Interviewer: The target is a bacterial STAS domain-containing protein, and the site is a mostly helical patch of its surface. The binder is a nanobody.

Target sequence: MSGPGATRTRPLPATRGDDVDNRTVRTREAGEGTSVVYITGYLNSLLGEEVAQVVHEVLDTGRPRVVLNFEGTRLINSIGISFIIGIVERMTERDGTLAFCSLNRINQELFRLTGVSRHIRAFDSEEEALAFFARSS

Starting nanobody: EVQLVESGGGLVQAGGSLRLSCAASGFIFELHMMGWYRQAPGKQRVVVASINYLGIIEYANSVKGRFTISRDNAKNTVYLQMNSLKPEDTAVYYCARLSYSGRGRQLSWGQGTQVTVSS

A model of the two together, with the target as the first chain:
């Protein structure tokens, strides 16, 4: 059984290979029903589907609070945005709480232009996102 | 819960026009791709037009130049303006919401509105 703060690396399925050789999705339990999902690489259809699957699994274990950490995310394409939107919907359906953190400047602007930022809080750092959840509990 | 309620259908003569509306609720409308599908008697439901969250539009070839899809995010409404209607446009028209998940692409439907084009 994983304790608080444990980080897990999920192997990626066989892919067609874009320009990202170390694309990964990792999770860490941050206590109090909170999970952090680390998204590394190019957020396209392949990585987007994997992130959606990981969030689905996190929610199924009864952890209703999720932080998506974009520190390792270089770029996001239109299909990647569609998967992020799907995650927003899934979190709402499960009465969960979602926050973003550590978006680079390009991805911040993308989330602003697409309207995602009007619906989900984004924080400069993971610590700020986790503090937000702690104040909200 | 997702609700999609179509209106604006009816009987119209060939060459005429109709405007369909779809009132949406229960989801974040502005972030979703919306579409219109139609089902003629005895046939499968097929796509007519779609519009995504950036306003990018696609049409089936059979309706290009005659139909116009649009959306009003402030009113949570998607529209289909249908001009130069033909008898082969006769169908039940369905509003659809498209979403993506770990299970791939998924559709939610309204109840449909009947469009009948007489010759």

How do they meet?

Designer: In the nanobody's CDR1 loop, Ile28, Glu30 and Leu31 gather around target His119, while His32 meets target Glu89. In CDR2, Tyr53 and Leu54 lie against target Thr114, and in CDR3, Tyr100 rests on target Ser82 and Phe83. Numbering is sequential along each chain, with no antibody scheme. Every structure and outcome here is computed, and nothing is measured in a lab.

Interviewer: With the starting nanobody as the baseline, what does E30H do?

Designer: It is predicted to be deleterious. Binder Glu30 forms a salt bridge with target Arg118, and both hydrogen-bonds to and leans on target His119. With histidine, the nanobody has no reliable placement, plausibly because the negative charge is gone.

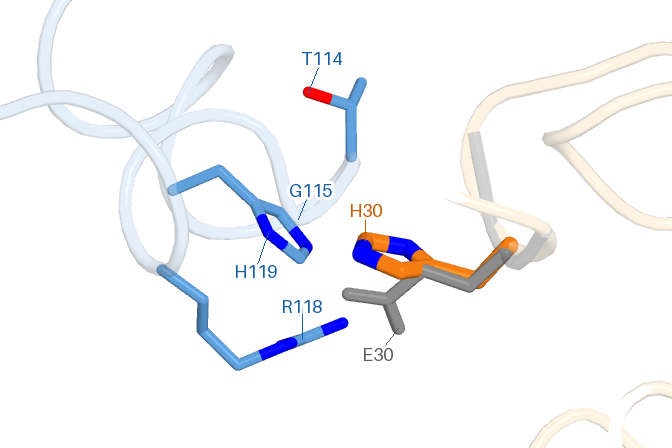
E30H overlaid on the baseline pose, with the old side chain gray, the new one orange, and target Thr114, Gly115, Arg118 and His119 blue. Here and below, any dashes link polar atoms that lie close in one sampled model; the text counts only contacts that most of the models share.

Interviewer: And next door, L31H?

Designer: That mutant scores below the baseline. Binder Leu31 nestles among target Ile85, Gly115, Val116 and His119, a largely nonpolar patch. A polar ring probably suits it poorly, and the mutant's position is uncertain.

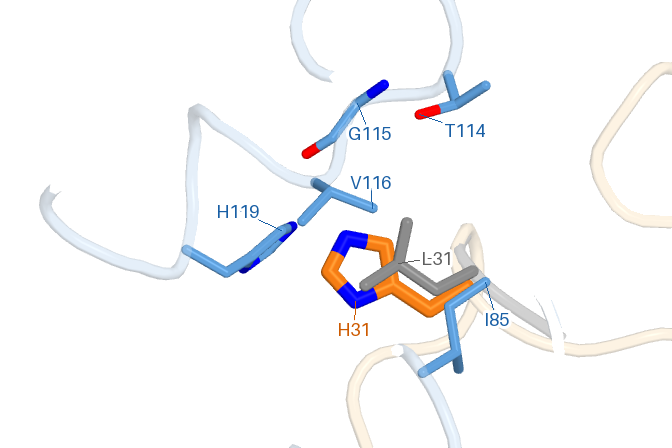
L31H overlaid on the baseline pose, with target Ile85, Gly115, Val116 and His119.

Interviewer: What about I28Q?

Designer: A predicted loss. Binder Ile28 lays its hydrocarbon against target His119. Glutamine gives no dependable pose, so I can only infer that an amide is a poor substitute for that greasy surface.

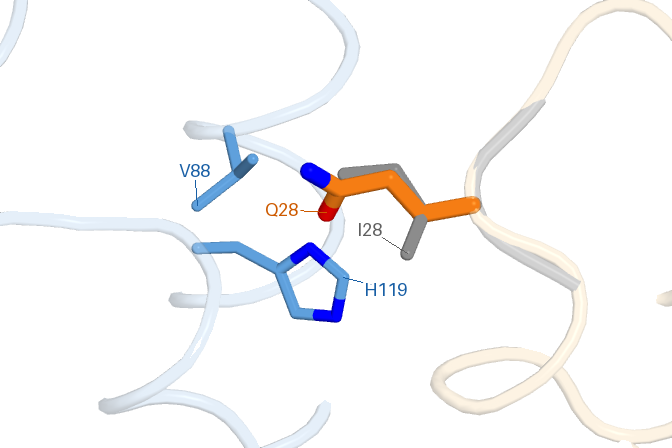
I28Q overlaid on the baseline pose, with target Val88 and His119.

Interviewer: And I28K at the same position?

Designer: It is also computed to be unfavorable. The isoleucine's contact with target His119 gives way to an unresolved arrangement. Lysine and glutamine are both flexible and polar at the tip, which suggests a preference for a compact nonpolar side chain.

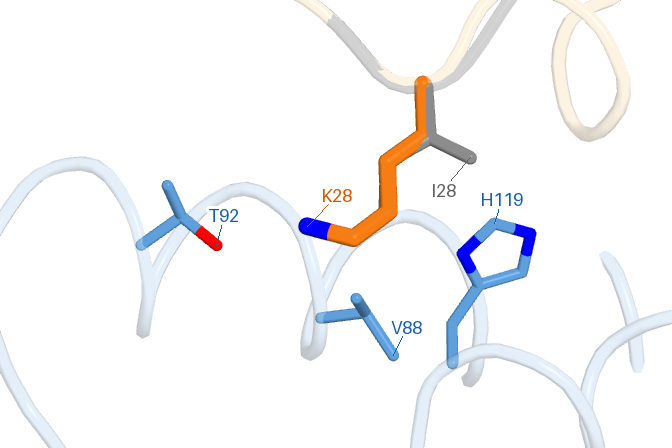
I28K overlaid on the baseline pose, with target Val88, Thr92 and His119.

Interviewer: Over in CDR3, how does Y100Q fare?

Designer: It scores below the baseline. Binder Tyr100 covers target Ser82 and Phe83, whereas the mutant cannot be placed with confidence. Glutamine can still hydrogen-bond, so the broad aromatic face is probably what is missed.

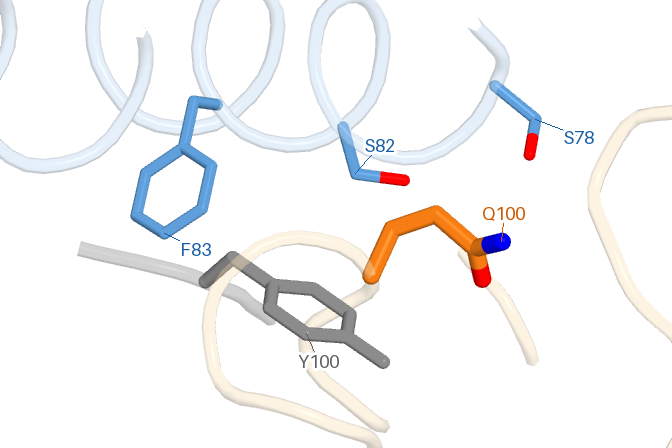
Y100Q overlaid on the baseline pose, with target Ser78, Ser82 and Phe83.

Interviewer: What happens with L31V?

Designer: It is predicted to be deleterious. Leucine's fit against target Ile85, Gly115, Val116 and His119 is replaced by a doubtful pose. Valine is nonpolar but shorter and branched closer to the backbone, so reach and shape seem to matter too.

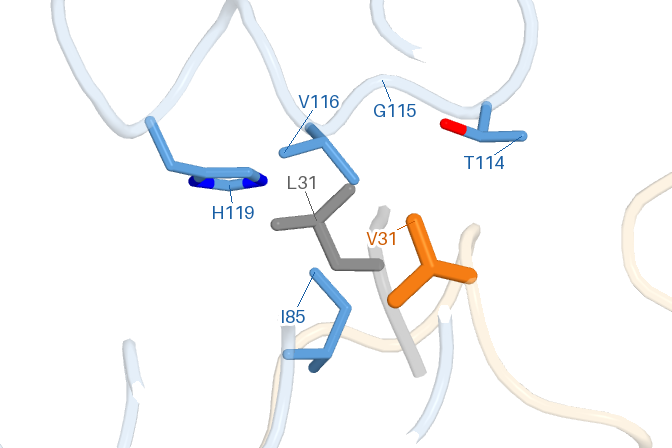
L31V with target Ile85, Gly115, Val116 and His119.

Interviewer: And L31N?

Designer: Another predicted loss, with no trustworthy contacts to inspect. Asparagine branches much as leucine does, but would bring an amide to the patch around target Ile85 and Val116. Taken with histidine and valine, it suggests the position needs both leucine's shape and its hydrophobicity.

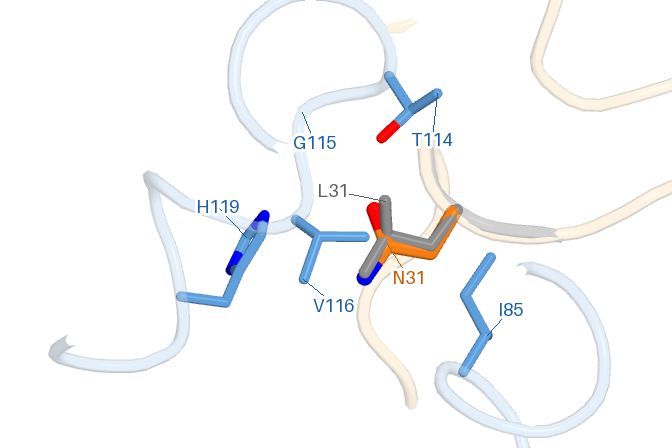
L31N overlaid on the baseline pose, with target Ile85, Gly115, Val116 and His119.

Interviewer: How does E30R compare?

Designer: It is computed to be unfavorable. The edit would put a positive charge where glutamate pairs with target Arg118. Repulsion is plausible, though the modelled complex is too uncertain to show it.

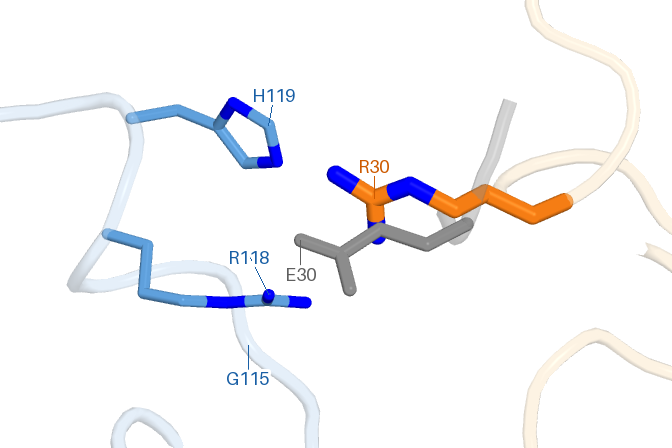
E30R with target Gly115, Arg118 and His119.

Interviewer: What about E30Y?

Designer: It scores below the baseline, which is still the starting nanobody. Tyrosine could in principle stack on target His119, but cannot form the salt bridge to Arg118, and no clear pose emerges. Histidine, arginine and tyrosine all remove the carboxylate, the simplest explanation for their shared outcome.

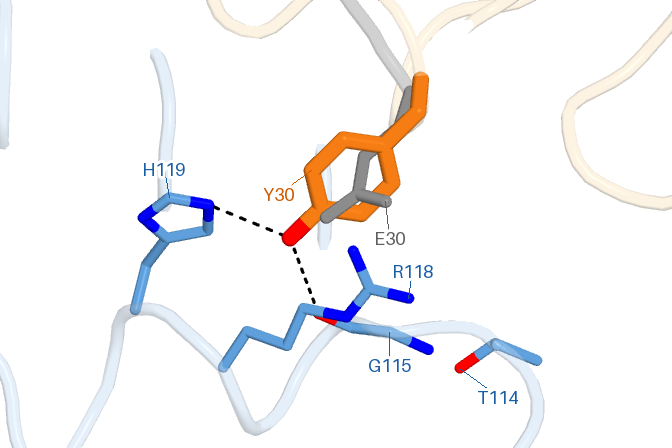
E30Y with target Thr114, Gly115, Arg118 and His119.

Interviewer: What does H32N do in that loop?

Designer: It is predicted to be beneficial, and this mutant becomes the baseline. Binder His32 simply rests against target Glu89, while Asn32 hydrogen-bonds to it. The smaller amide probably presents a donor where the carboxylate can use it.

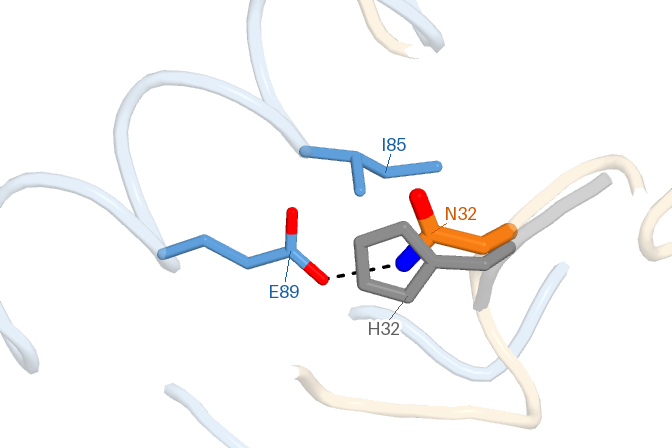
H32N with target Ile85 and Glu89.

Interviewer: On that background, what about F27N, also in CDR1?

Designer: A predicted loss. Binder Phe27 only grazes target Glu89, and Asn27 settles against target Thr92 instead. Binder Ile28 gains contact with target Val88 but loses a backbone hydrogen bond that it makes to Glu89 in this baseline. The phenylalanine may therefore serve mainly to hold the loop in shape.

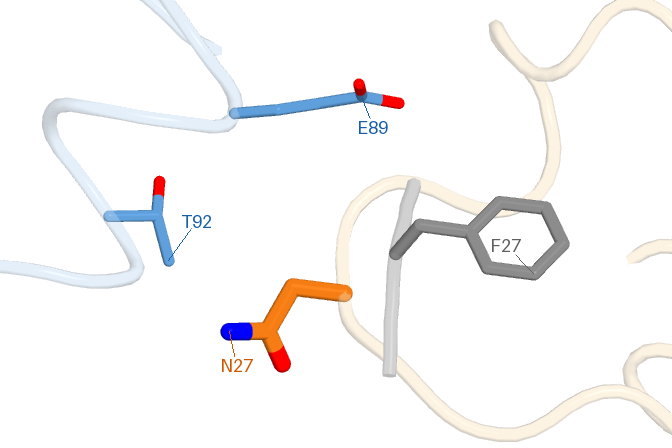
F27N with target Glu89 and Thr92.

Interviewer: And G102A in CDR3?

Designer: It scores above the baseline and is carried forward with H32N. Binder Gly102 just brushes target Glu49, Ala52 and Gln53, whereas Ala102 sits against Gln53 and His56. The added methyl probably fills a small gap beside this helix, and may also stiffen the loop.

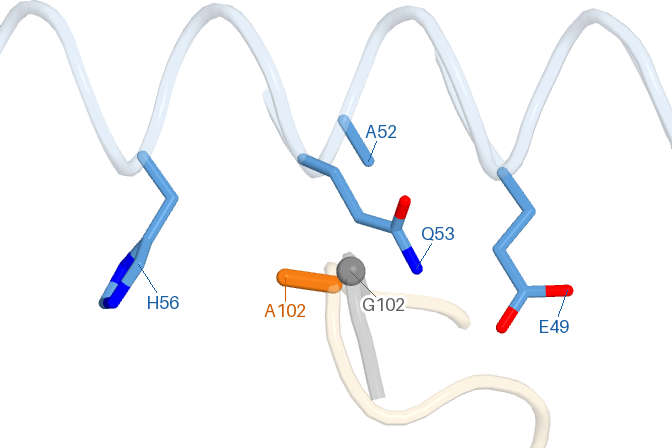
G102A with target Glu49, Ala52, Gln53 and His56.

Interviewer: How does Y53W fare in CDR2?

Designer: It is computed to be unfavorable. Binder Tyr53 lies across target Ile81, Ile85 and Thr114 and hydrogen-bonds to the backbone of Ser78. Tryptophan keeps that packing and adds target Ser82, but loses the hydrogen bond. The hydroxyl appears to be worth more than a larger ring.

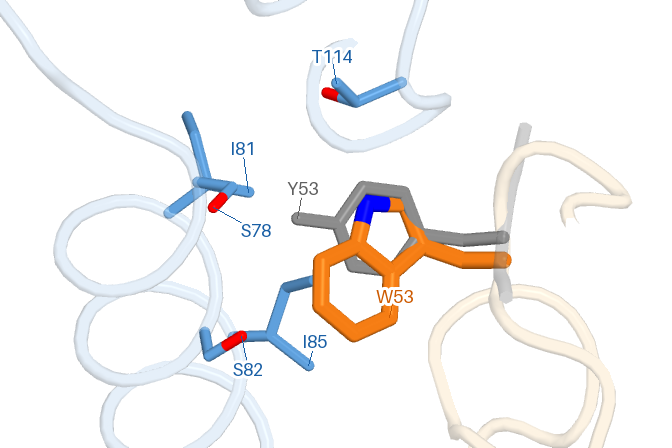
Y53W with target Ser78, Ile81, Ser82, Ile85 and Thr114.

Interviewer: Back in CDR1, what about M33I?

Designer: A predicted gain, so it joins the baseline. Binder Met33 has no consistent contact with the target, and Ile33 only skims target Ser82. Elsewhere, binder Tyr53 gains a hydrogen bond to that serine, and binder Leu54 now reaches target Leu113. The effect looks indirect, with the branched side chain perhaps helping to position CDR2.

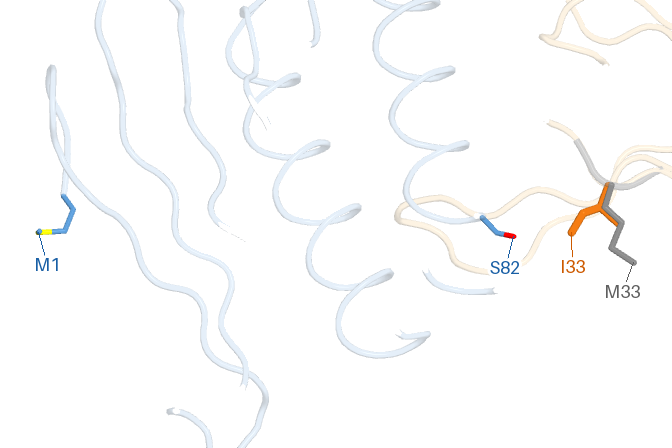
M33I with target Met1 and Ser82.

Interviewer: And F27D?

Designer: That mutant is predicted to be deleterious, so phenylalanine stays. Asp27 trades a faint touch on target Glu89 for contact with Thr92. Binder Ile28 again picks up target Val88 and gives up its backbone hydrogen bond to Glu89. Neutral asparagine does the same, so the missing ring is a likelier cause than the added charge.

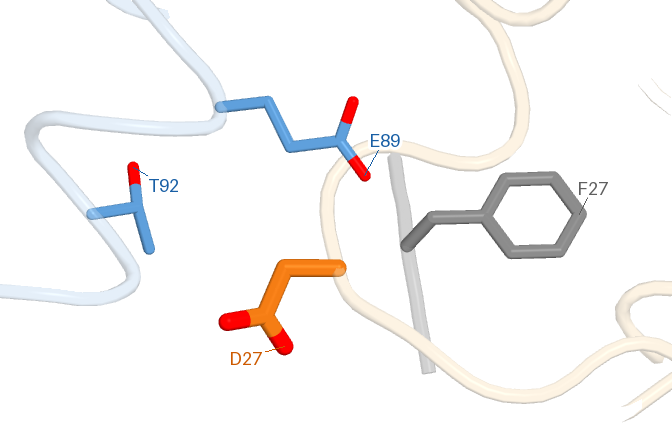
F27D with target Glu89 and Thr92.

Interviewer: Which design ranks highest overall?

Designer: The one carrying H32N, M33I and G102A, which scores far above the start and has a confidently predicted interface. In it, binder Arg97 also forms a salt bridge with target Glu89, and binder Tyr100 extends to target Ile79, though neither contact can be assigned to a particular edit.

Its sequence: EVQLVESGGGLVQAGGSLRLSCAASGFIFELNIMGWYRQAPGKQRVVVASINYLGIIEYANSVKGRFTISRDNAKNTVYLQMNSLKPEDTAVYYCARLSYSARGRQLSWGQGTQVTVSS

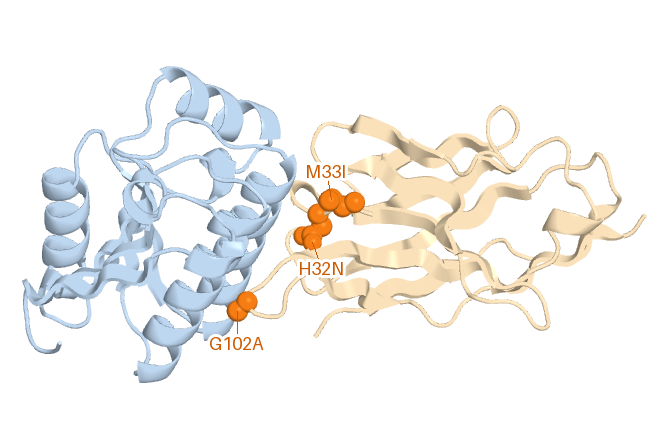
The whole final complex, with the target pale blue, the binder pale orange, and side chains that differ from the start as orange spheres.

Interviewer: So what does this target want from a binder?

Designer: The predictions favor nonpolar packing combined with well-placed polar partners. For packing, they favor binder Leu31 in the patch around target Ile85 and Val116, Ile28 against target His119, and aromatic Tyr100 over target Phe83. Binder Tyr53 does both jobs, with a ring for target Ile81 and Ile85 and hydrogen bonds to Ser78 and Ser82. Target Arg118 is best matched by an acid at binder position 30, and target Glu89 by the binder's Asn32, Arg97 and Ile28 backbone.

Around these, the predictions favor a small alanine at binder position 102, with Phe27 and Ile33 as likely loop supports. They disfavor removing the acid at 30, putting polar side chains at 27, 28, 31 or 100, shortening Leu31, and exchanging the hydroxyl of Tyr53 for more bulk.